A helical minibinder against a Bradyrhizobium tetratricopeptide repeat protein

The target, a Bradyrhizobium tetratricopeptide repeat protein or one domain of it, had this sequence: MEILDRILELDDDRKNQLQYRGAKAVQYFMIADTQTAEQQLGEIIGFVRQTEADERLDGYEKHLYGGLLQLLGSMKRDKSMLKESALQFHALLLEDPWPKSGRAAIQRELGDSYRYADEWNQAEMAYRQAIALGGSDLDKVHVAGCLLYSKKIDAAATEIDP

The 93-residue starting binder was: MSELEKQRDELKELFDKIVKKIKKGSDEDSVIYNKMLWFFINAFNNLMNVVDKLEDAIDDDSSDDTDKKRDILIEKLAENIEIYKKILKRLEQ

The predicted pose of the binder on its target:
């Protein structure tokens, strides 16, 4: 009953905005209308930010919102937005009793947000947590990448330091 | 076969083709493509679940409320079929 109203867009609540209007924005991206996709994603994120002051996000909303922030942040190379995404995924890991496989997936998403924000140490830690929870070979590749990239940044910073 | 069932079958066929094309052509490591695919798959699965639930409700009780929701769902499925065709056409380029 409630899910039917959400899909039919008869209920304009925050979950509907995140799930179904988010999916519509993705469809614009998939037909190569990147400008419309970015505009629609920004509007959804703006709506969530407005309402969050009055009503806290539940775990389902945090996951969706963190995902939309990650998508738009990656498209725009917006590190602040990617860090905001990471905060949502981190809050999920602290607040909800997820099974091991679910926690591993959230740790990867957290790592992805940090990695694209150039937060290599925090990304490495998240991917190592995913490995500890029964992760995949891809998590190990991400750890290796984080370590390599962190070393290059450290070397460059040493040469510039007055 | 009901209109909803025909639309569900057509949308499922388009969905399967789209997902196959994205997975074949995408970088598995791409955050953008992974999130795009996640939202696309999630929206499709929710829509199919609603179609199944509404068909069950129609079989049990046909009322004005269920008839109105059926007509709205038919329109939504038609819109999705058209956009899925556009998506698939672009992916085939």
């Amino acid at each position: 009953m409630e899910i039917l109203d959400r899909i039919l867009e008869l209920d304009d609540d925050r979950k509907n905005q995140l799930q179904y209007r988010g999916a519509k924005a993705v469809q614009y991206f998939m037909i190569a209308d990147t400008q419309t996709a970015e505009q629609q994603l920004g509007e959804i994120i703006g709506f969530v930010r407005q309402t969050e002051a009055d009503e806290r996000l539940d775990g389902y909303e945090k996951h969706l919102y963190g995902g939309l922030l990650q998508l738009l942040g990656s498209m725009k190379r917006d590190k602040s937005m990617l860090k905001e995404s990471a905060l949502q995924f981190h809050a999920l890991l602290l607040e909800d009793p997820w099974p091991k496989s679910g926690r591993a997936a959230i740790q990867r998403e957290l790592g992805d947000s940090y990695r694209y924000a150039d937060e290599w140490n925090q990304a490495e830690m998240a991917y190592r947590q995913a490995i500890a929870l029964g992760g995949s070979d891809l998590d190990k590749v991400h750890v290796a990448g984080c370590l390599l990239y962190s070393k290059k940044i450290d070397a460059a910073a040493t040469e510039i330091d007055p | 076969m009901s209109e909803l069932e025909k639309q569900r079958d057509e949308l499922k066929e388009l969905f399967d083709k789209i997902v196959k094309k994205i997975k074949k052509g995408s970088d598995e490591d791409s955050v953008i493509y992974n999130k795009m695919l996640w939202f696309f798959i999630n929206a499709f699965n929710n829509l199919m679940n609603v179609v199944d639930k509404l068909e069950d409700a129609i079989d049990d009780d046909s009322s004005d409320d269920t008839d109105k929701k059926r007509d709205i769902l038919i329109e939504k499925l038609a819109e999705n079929i058209e956009i899925y065709k556009k998506i698939l056409k672009r992916l085939e380029q």

The site was largely helical. The binder's second helix lay across target Val26, Phe29, Met30 and Leu71, with the charged target residues Glu109 and Asp112 nearby. Its third helix ran from target Leu8 to Ile31.

All structures and effects on binding here came from computer prediction, not from laboratory tests. Each design added mutations to the template, the best binder so far, and was compared with it.

1. M36A/I83M improved predicted binding and became the template. Binder Ala36 gave up the methionine's contact with target Met30 but kept Val26 and Phe29. On the third helix, Ile83 had met target Gln27, while the longer, flexible Met83 also reached Tyr28 and Ile31. That wider nonpolar coverage may explain the gain, though neither mutation was tested alone.

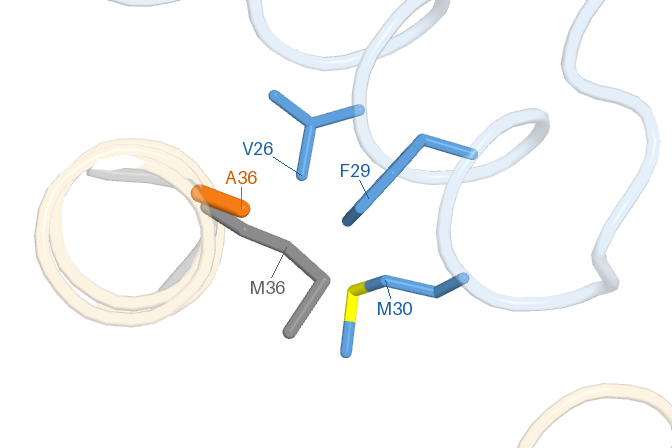
M36A beside target Val26, Phe29 and Met30, with the old side chain gray, the new one orange and target residues blue. In every panel, a dashed line is a polar contact in that particular model; a bond that most other predictions lack is treated as absent in the text.

2. V31I/K35G was predicted to bind more weakly. Binder Lys35 had laid its carbon chain along target Gly67 and Leu71 and formed a salt bridge with Glu109; glycine, which also favors helices poorly, held none of these. Position 31 traded target Gln70, Asp112 and Tyr116 for Arg115, and neighboring binder Ile32 lost target Leu71 and Met75.

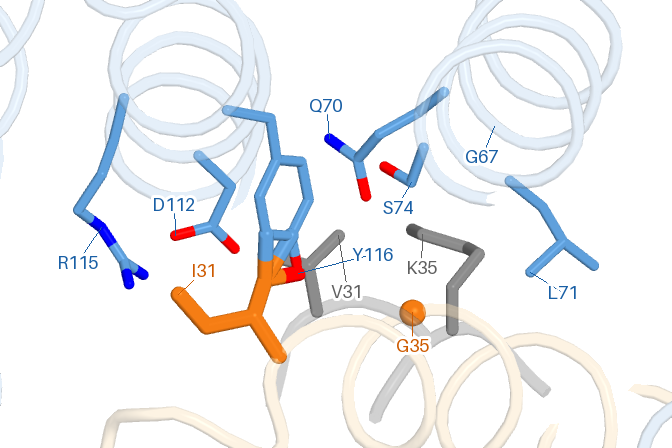
V31I and K35G with target Gly67, Gln70, Leu71, Ser74, Asp112, Arg115 and Tyr116.

3. I32L/F40S reduced predicted binding. Binder Ile32 had nestled among target Phe29, Leu71, Ser74 and Met75. Leucine, the same size but differently branched, kept only Phe29 and met Tyr116, while binder Val31 lost its partners. Small, polar Ser40 gave up the phenylalanine's contact with target Met30. Either loss of nonpolar packing could have been responsible.

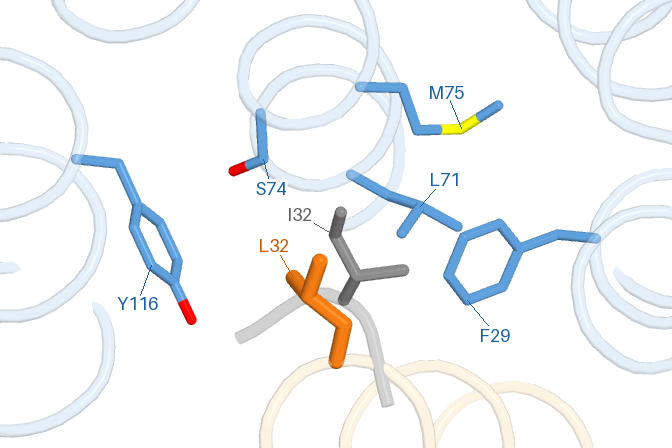
I32L with target Phe29, Leu71, Ser74, Met75 and Tyr116.

4. With E28D/A36S, predicted binding was essentially unchanged, and the template stayed. Binder loop residue 28 went from no lasting contact to grazing target Leu138. Ser36 kept target Phe29 but lost Val26, so a small polar residue seemed tolerable there.

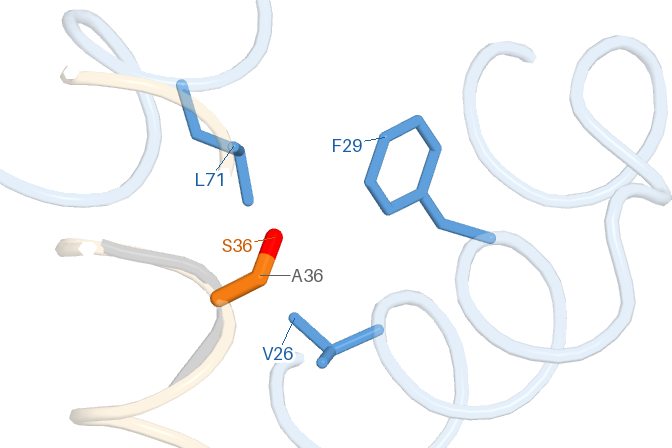
A36S with target Val26, Phe29 and Leu71.

5. L47Y/M83K brought a large predicted loss. The complex could not be placed reliably, so its new contacts were unknown. Lysine put a charge where binder Met83 had covered target Gln27, Tyr28 and Ile31. Binder Leu47 had only brushed target Ile7, but a bulky tyrosine might have disturbed the binder's own packing.

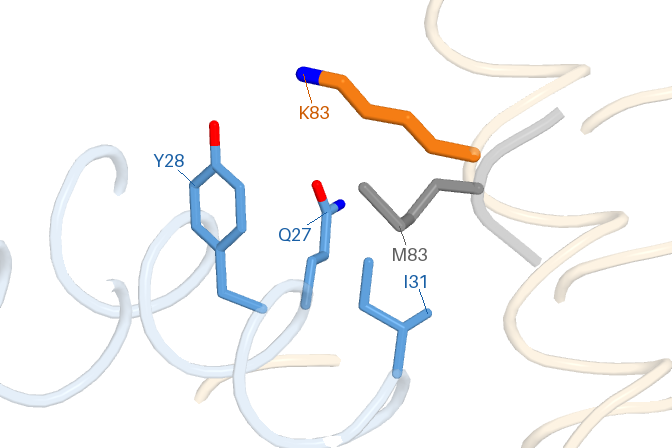
M83K with target Gln27, Tyr28 and Ile31.

6. V31I/K76E left predicted binding about the same and was not kept. This time binder Ile31 retained target Gln70, Asp112 and Tyr116, which pointed to K35G as the likelier cause of the loss in design 2. Binder Lys76 had touched target Leu8, paired with Glu9 and hydrogen-bonded to Tyr20. Glu76 instead formed salt bridges with target Arg6 and Lys24, so this region offered partners for either charge.

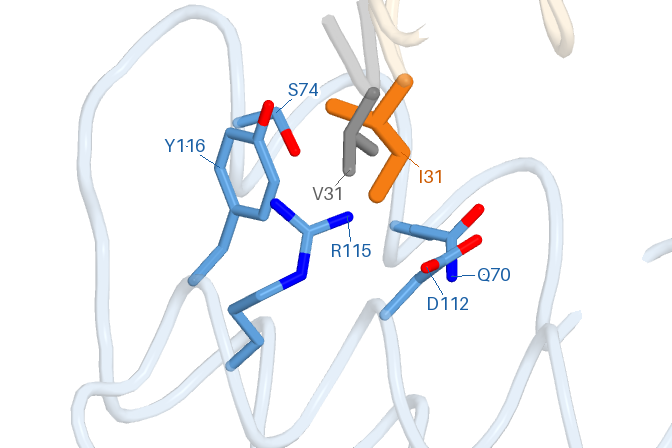
V31I with target Gln70, Ser74, Asp112, Arg115 and Tyr116.

7. K35R/I72R made little difference to predicted binding, and the template stood. Binder Arg35 preserved the lysine's contacts with target Gly67, Leu71 and Glu109 and added a hydrogen bond to Gln70. Arg72 stayed against target Leu8, as isoleucine had, while bonding to its backbone and pairing with Glu9. The extra polar contacts brought no clear benefit, perhaps because they competed with water.

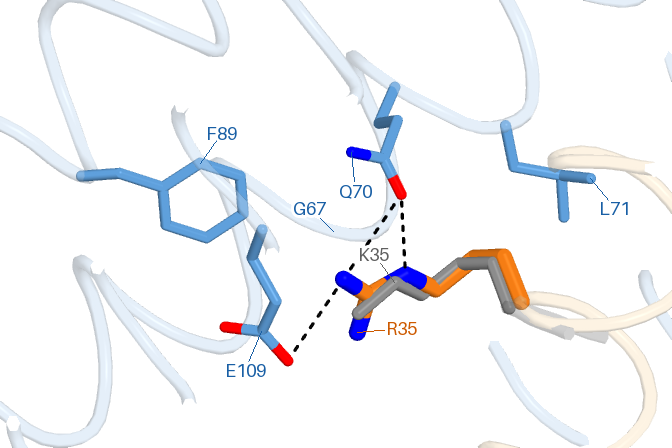
K35R with target Gly67, Gln70, Leu71, Phe89 and Glu109.

8. L73F/K86H was a much poorer predicted binder. Binder Leu73 had rested against target Leu8, whereas the larger Phe73 met Ile3. His86 made firmer contact with target Ile31 than lysine had, but binder Phe39 lost target Leu64, and binder Val50 and Lys69 lost target Leu4. The aromatic ring at 73 may have forced an unfavorable rearrangement near the target's N-terminus.

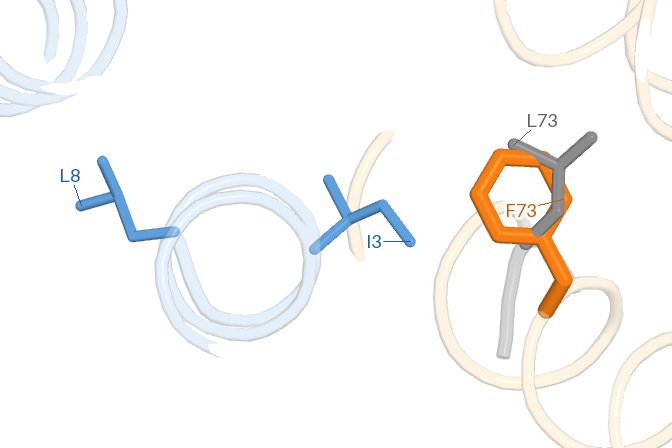
L73F with target Ile3 and Leu8.

9. With I32V/Y84G, the modelled interaction got far weaker. The shorter binder Val32 kept target Phe29 and Leu71 but no longer reached Ser74 or Met75. Binder Tyr84 had only skimmed target Gln27, so any cost of glycine there probably came from weakening the third helix or its packing within the binder.

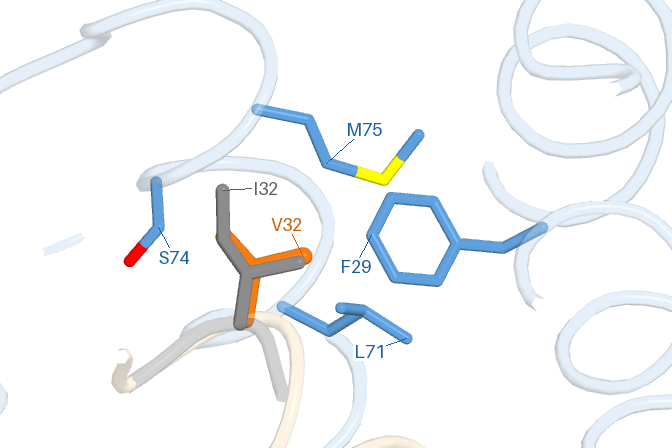
I32V with target Phe29, Leu71, Ser74 and Met75.

10. S30E/Y84L sharply reduced predicted binding. Binder loop residue 30 lost a faint contact with target Tyr116, and Leu84 skimmed target Gln27 just as tyrosine had. These small changes did not explain the result. Elsewhere, binder Val31, Ile32 and Lys35 lost target Gln70, Leu71 and Gly67, respectively. Both designs that replaced Tyr84 fared badly, suggesting a structural role, although each carried another mutation.

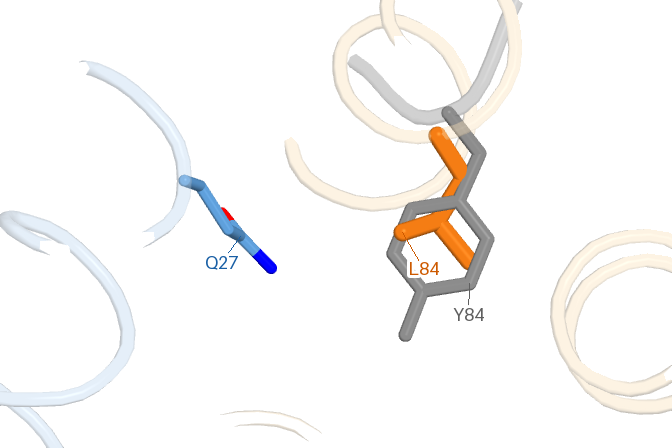
Y84L with target Gln27.

11. I18M/L47G was predicted to bind far more weakly, and no dependable binding arrangement emerged. Binder Ile18 and Leu47 had been only marginally in contact with target Met30 and Ile7, respectively. Read alongside design 5, this suggested that Leu47 helped support the binder's fold, with both tyrosine and glycine fitting poorly.

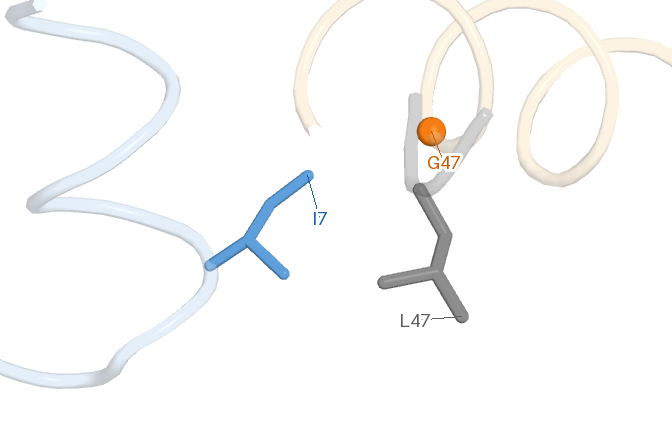
L47G with target Ile7, the variant laid onto the earlier design's pose.

12. I18V/R90N left the modelled interaction roughly unchanged and was set aside. Binder Val18 remained at the fringe of target Met30. Binder Arg90 had leaned on target Ile31 and Ala32; the shorter Asn90 kept Ile31 and hydrogen-bonded to the backbone of Met30, apparently an even exchange.

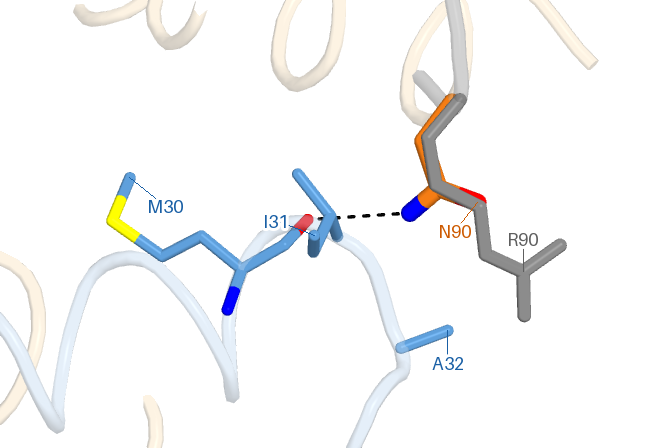
R90N with target Met30, Ile31 and Ala32.

13. A43G/V50I gave a predicted gain and became the new template. Binder Val50 had contacted target Ile3, Leu4 and Ile7, whereas Ile50 settled against Leu10. Gly43 lightly touched target Gln19 as well as Ala23, which alanine had already grazed. Binder Phe40, Asn46 and Ile72 gained target Gln27, Gln19 and Arg6, respectively, although binder Phe39 lost target Val26 and binder Lys69 lost its salt bridge to target Asp5. Removing a methyl group at 43 and adding one at 50 may have let the helices seat better, but their separate effects were unknown.

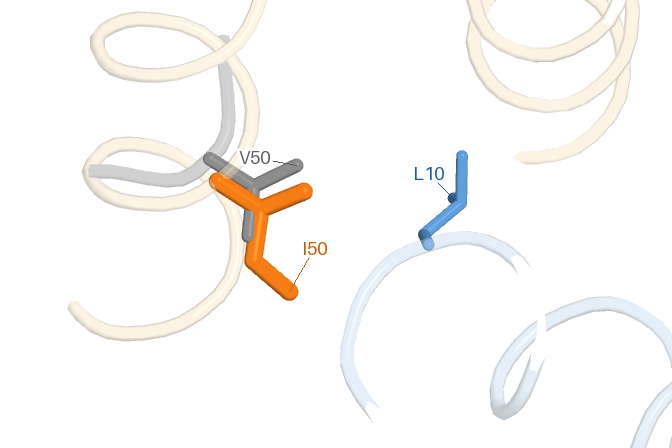
V50I with target Leu10, the old binder laid onto the new pose.

14. F39G/K76D greatly weakened the modelled interaction. The ring of binder Phe39 had covered target Gly22, Gly67 and Leu68, and glycine merely grazed Ala23 and Val26. Binder Lys76 had made only faint contacts in this template, while Asp76 met target Ile3 and Ile7, hydrogen-bonded to Tyr20 and paired with Lys24. Since an acid at 76 had been tolerated in design 6, the missing ring was the likelier cause.

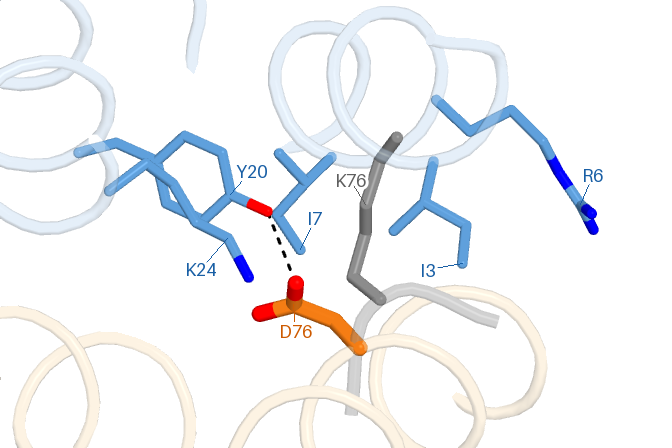
K76D with target Ile3, Arg6, Ile7, Tyr20 and Lys24.

15. K35E/K53E was a poorer predicted binder. Binder Glu35 touched target Gln70 but lost Gly67 and Leu71, and it placed a negative charge beside target Glu109, where lysine had formed a salt bridge. Binder position 53 lost only a slight contact with target Asp11. Repulsion at 35 was the more plausible explanation, consistent with arginine being tolerated there.

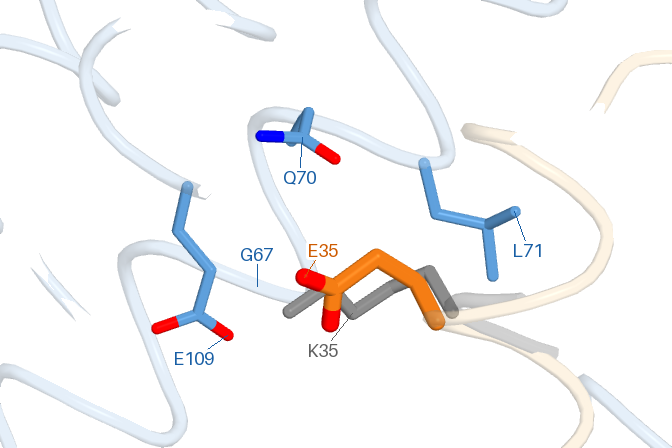
K35E with target Gly67, Gln70, Leu71 and Glu109.

The best binder overall was design 13, carrying M36A/A43G/V50I/I83M. It was a far better predicted binder than the start, and its interface was modelled with confidence.

Its sequence was: MSELEKQRDELKELFDKIVKKIKKGSDEDSVIYNKALWFFINGFNNLMNIVDKLEDAIDDDSSDDTDKKRDILIEKLAENIEMYKKILKRLEQ

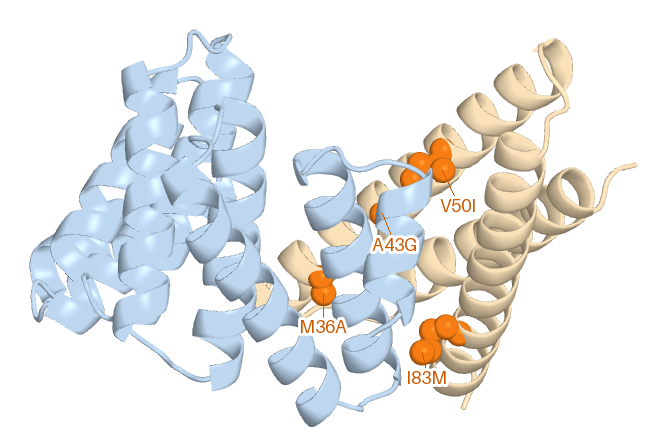
The final complex, with the target pale blue, the binder pale orange and side chains differing from the start as orange spheres.

For this target, the predictions favored a largely nonpolar second helix on the binder: isoleucine at 32 among target Phe29, Leu71, Ser74 and Met75, an aromatic ring at 39 over target Gly22, Gly67 and Leu68, and phenylalanine at 40 against target Gln27 and Met30. Binder position 35 suited a long, positive side chain facing target Glu109. The predicted gains came in pairs: a small residue at 36 with methionine at 83, near target Tyr28 and Ile31, and glycine at 43 with isoleucine at 50, against target Leu10.

The predictions argued against glycine or an acid at binder position 35, shortening or reshaping Ile32, removing the rings at 39 and 40, a bulky ring at 73 and a charge at 83. They also favored keeping binder Leu47 and Tyr84 despite their slight target contact. Because mutations always came in pairs, each of these single-position preferences remained an inference.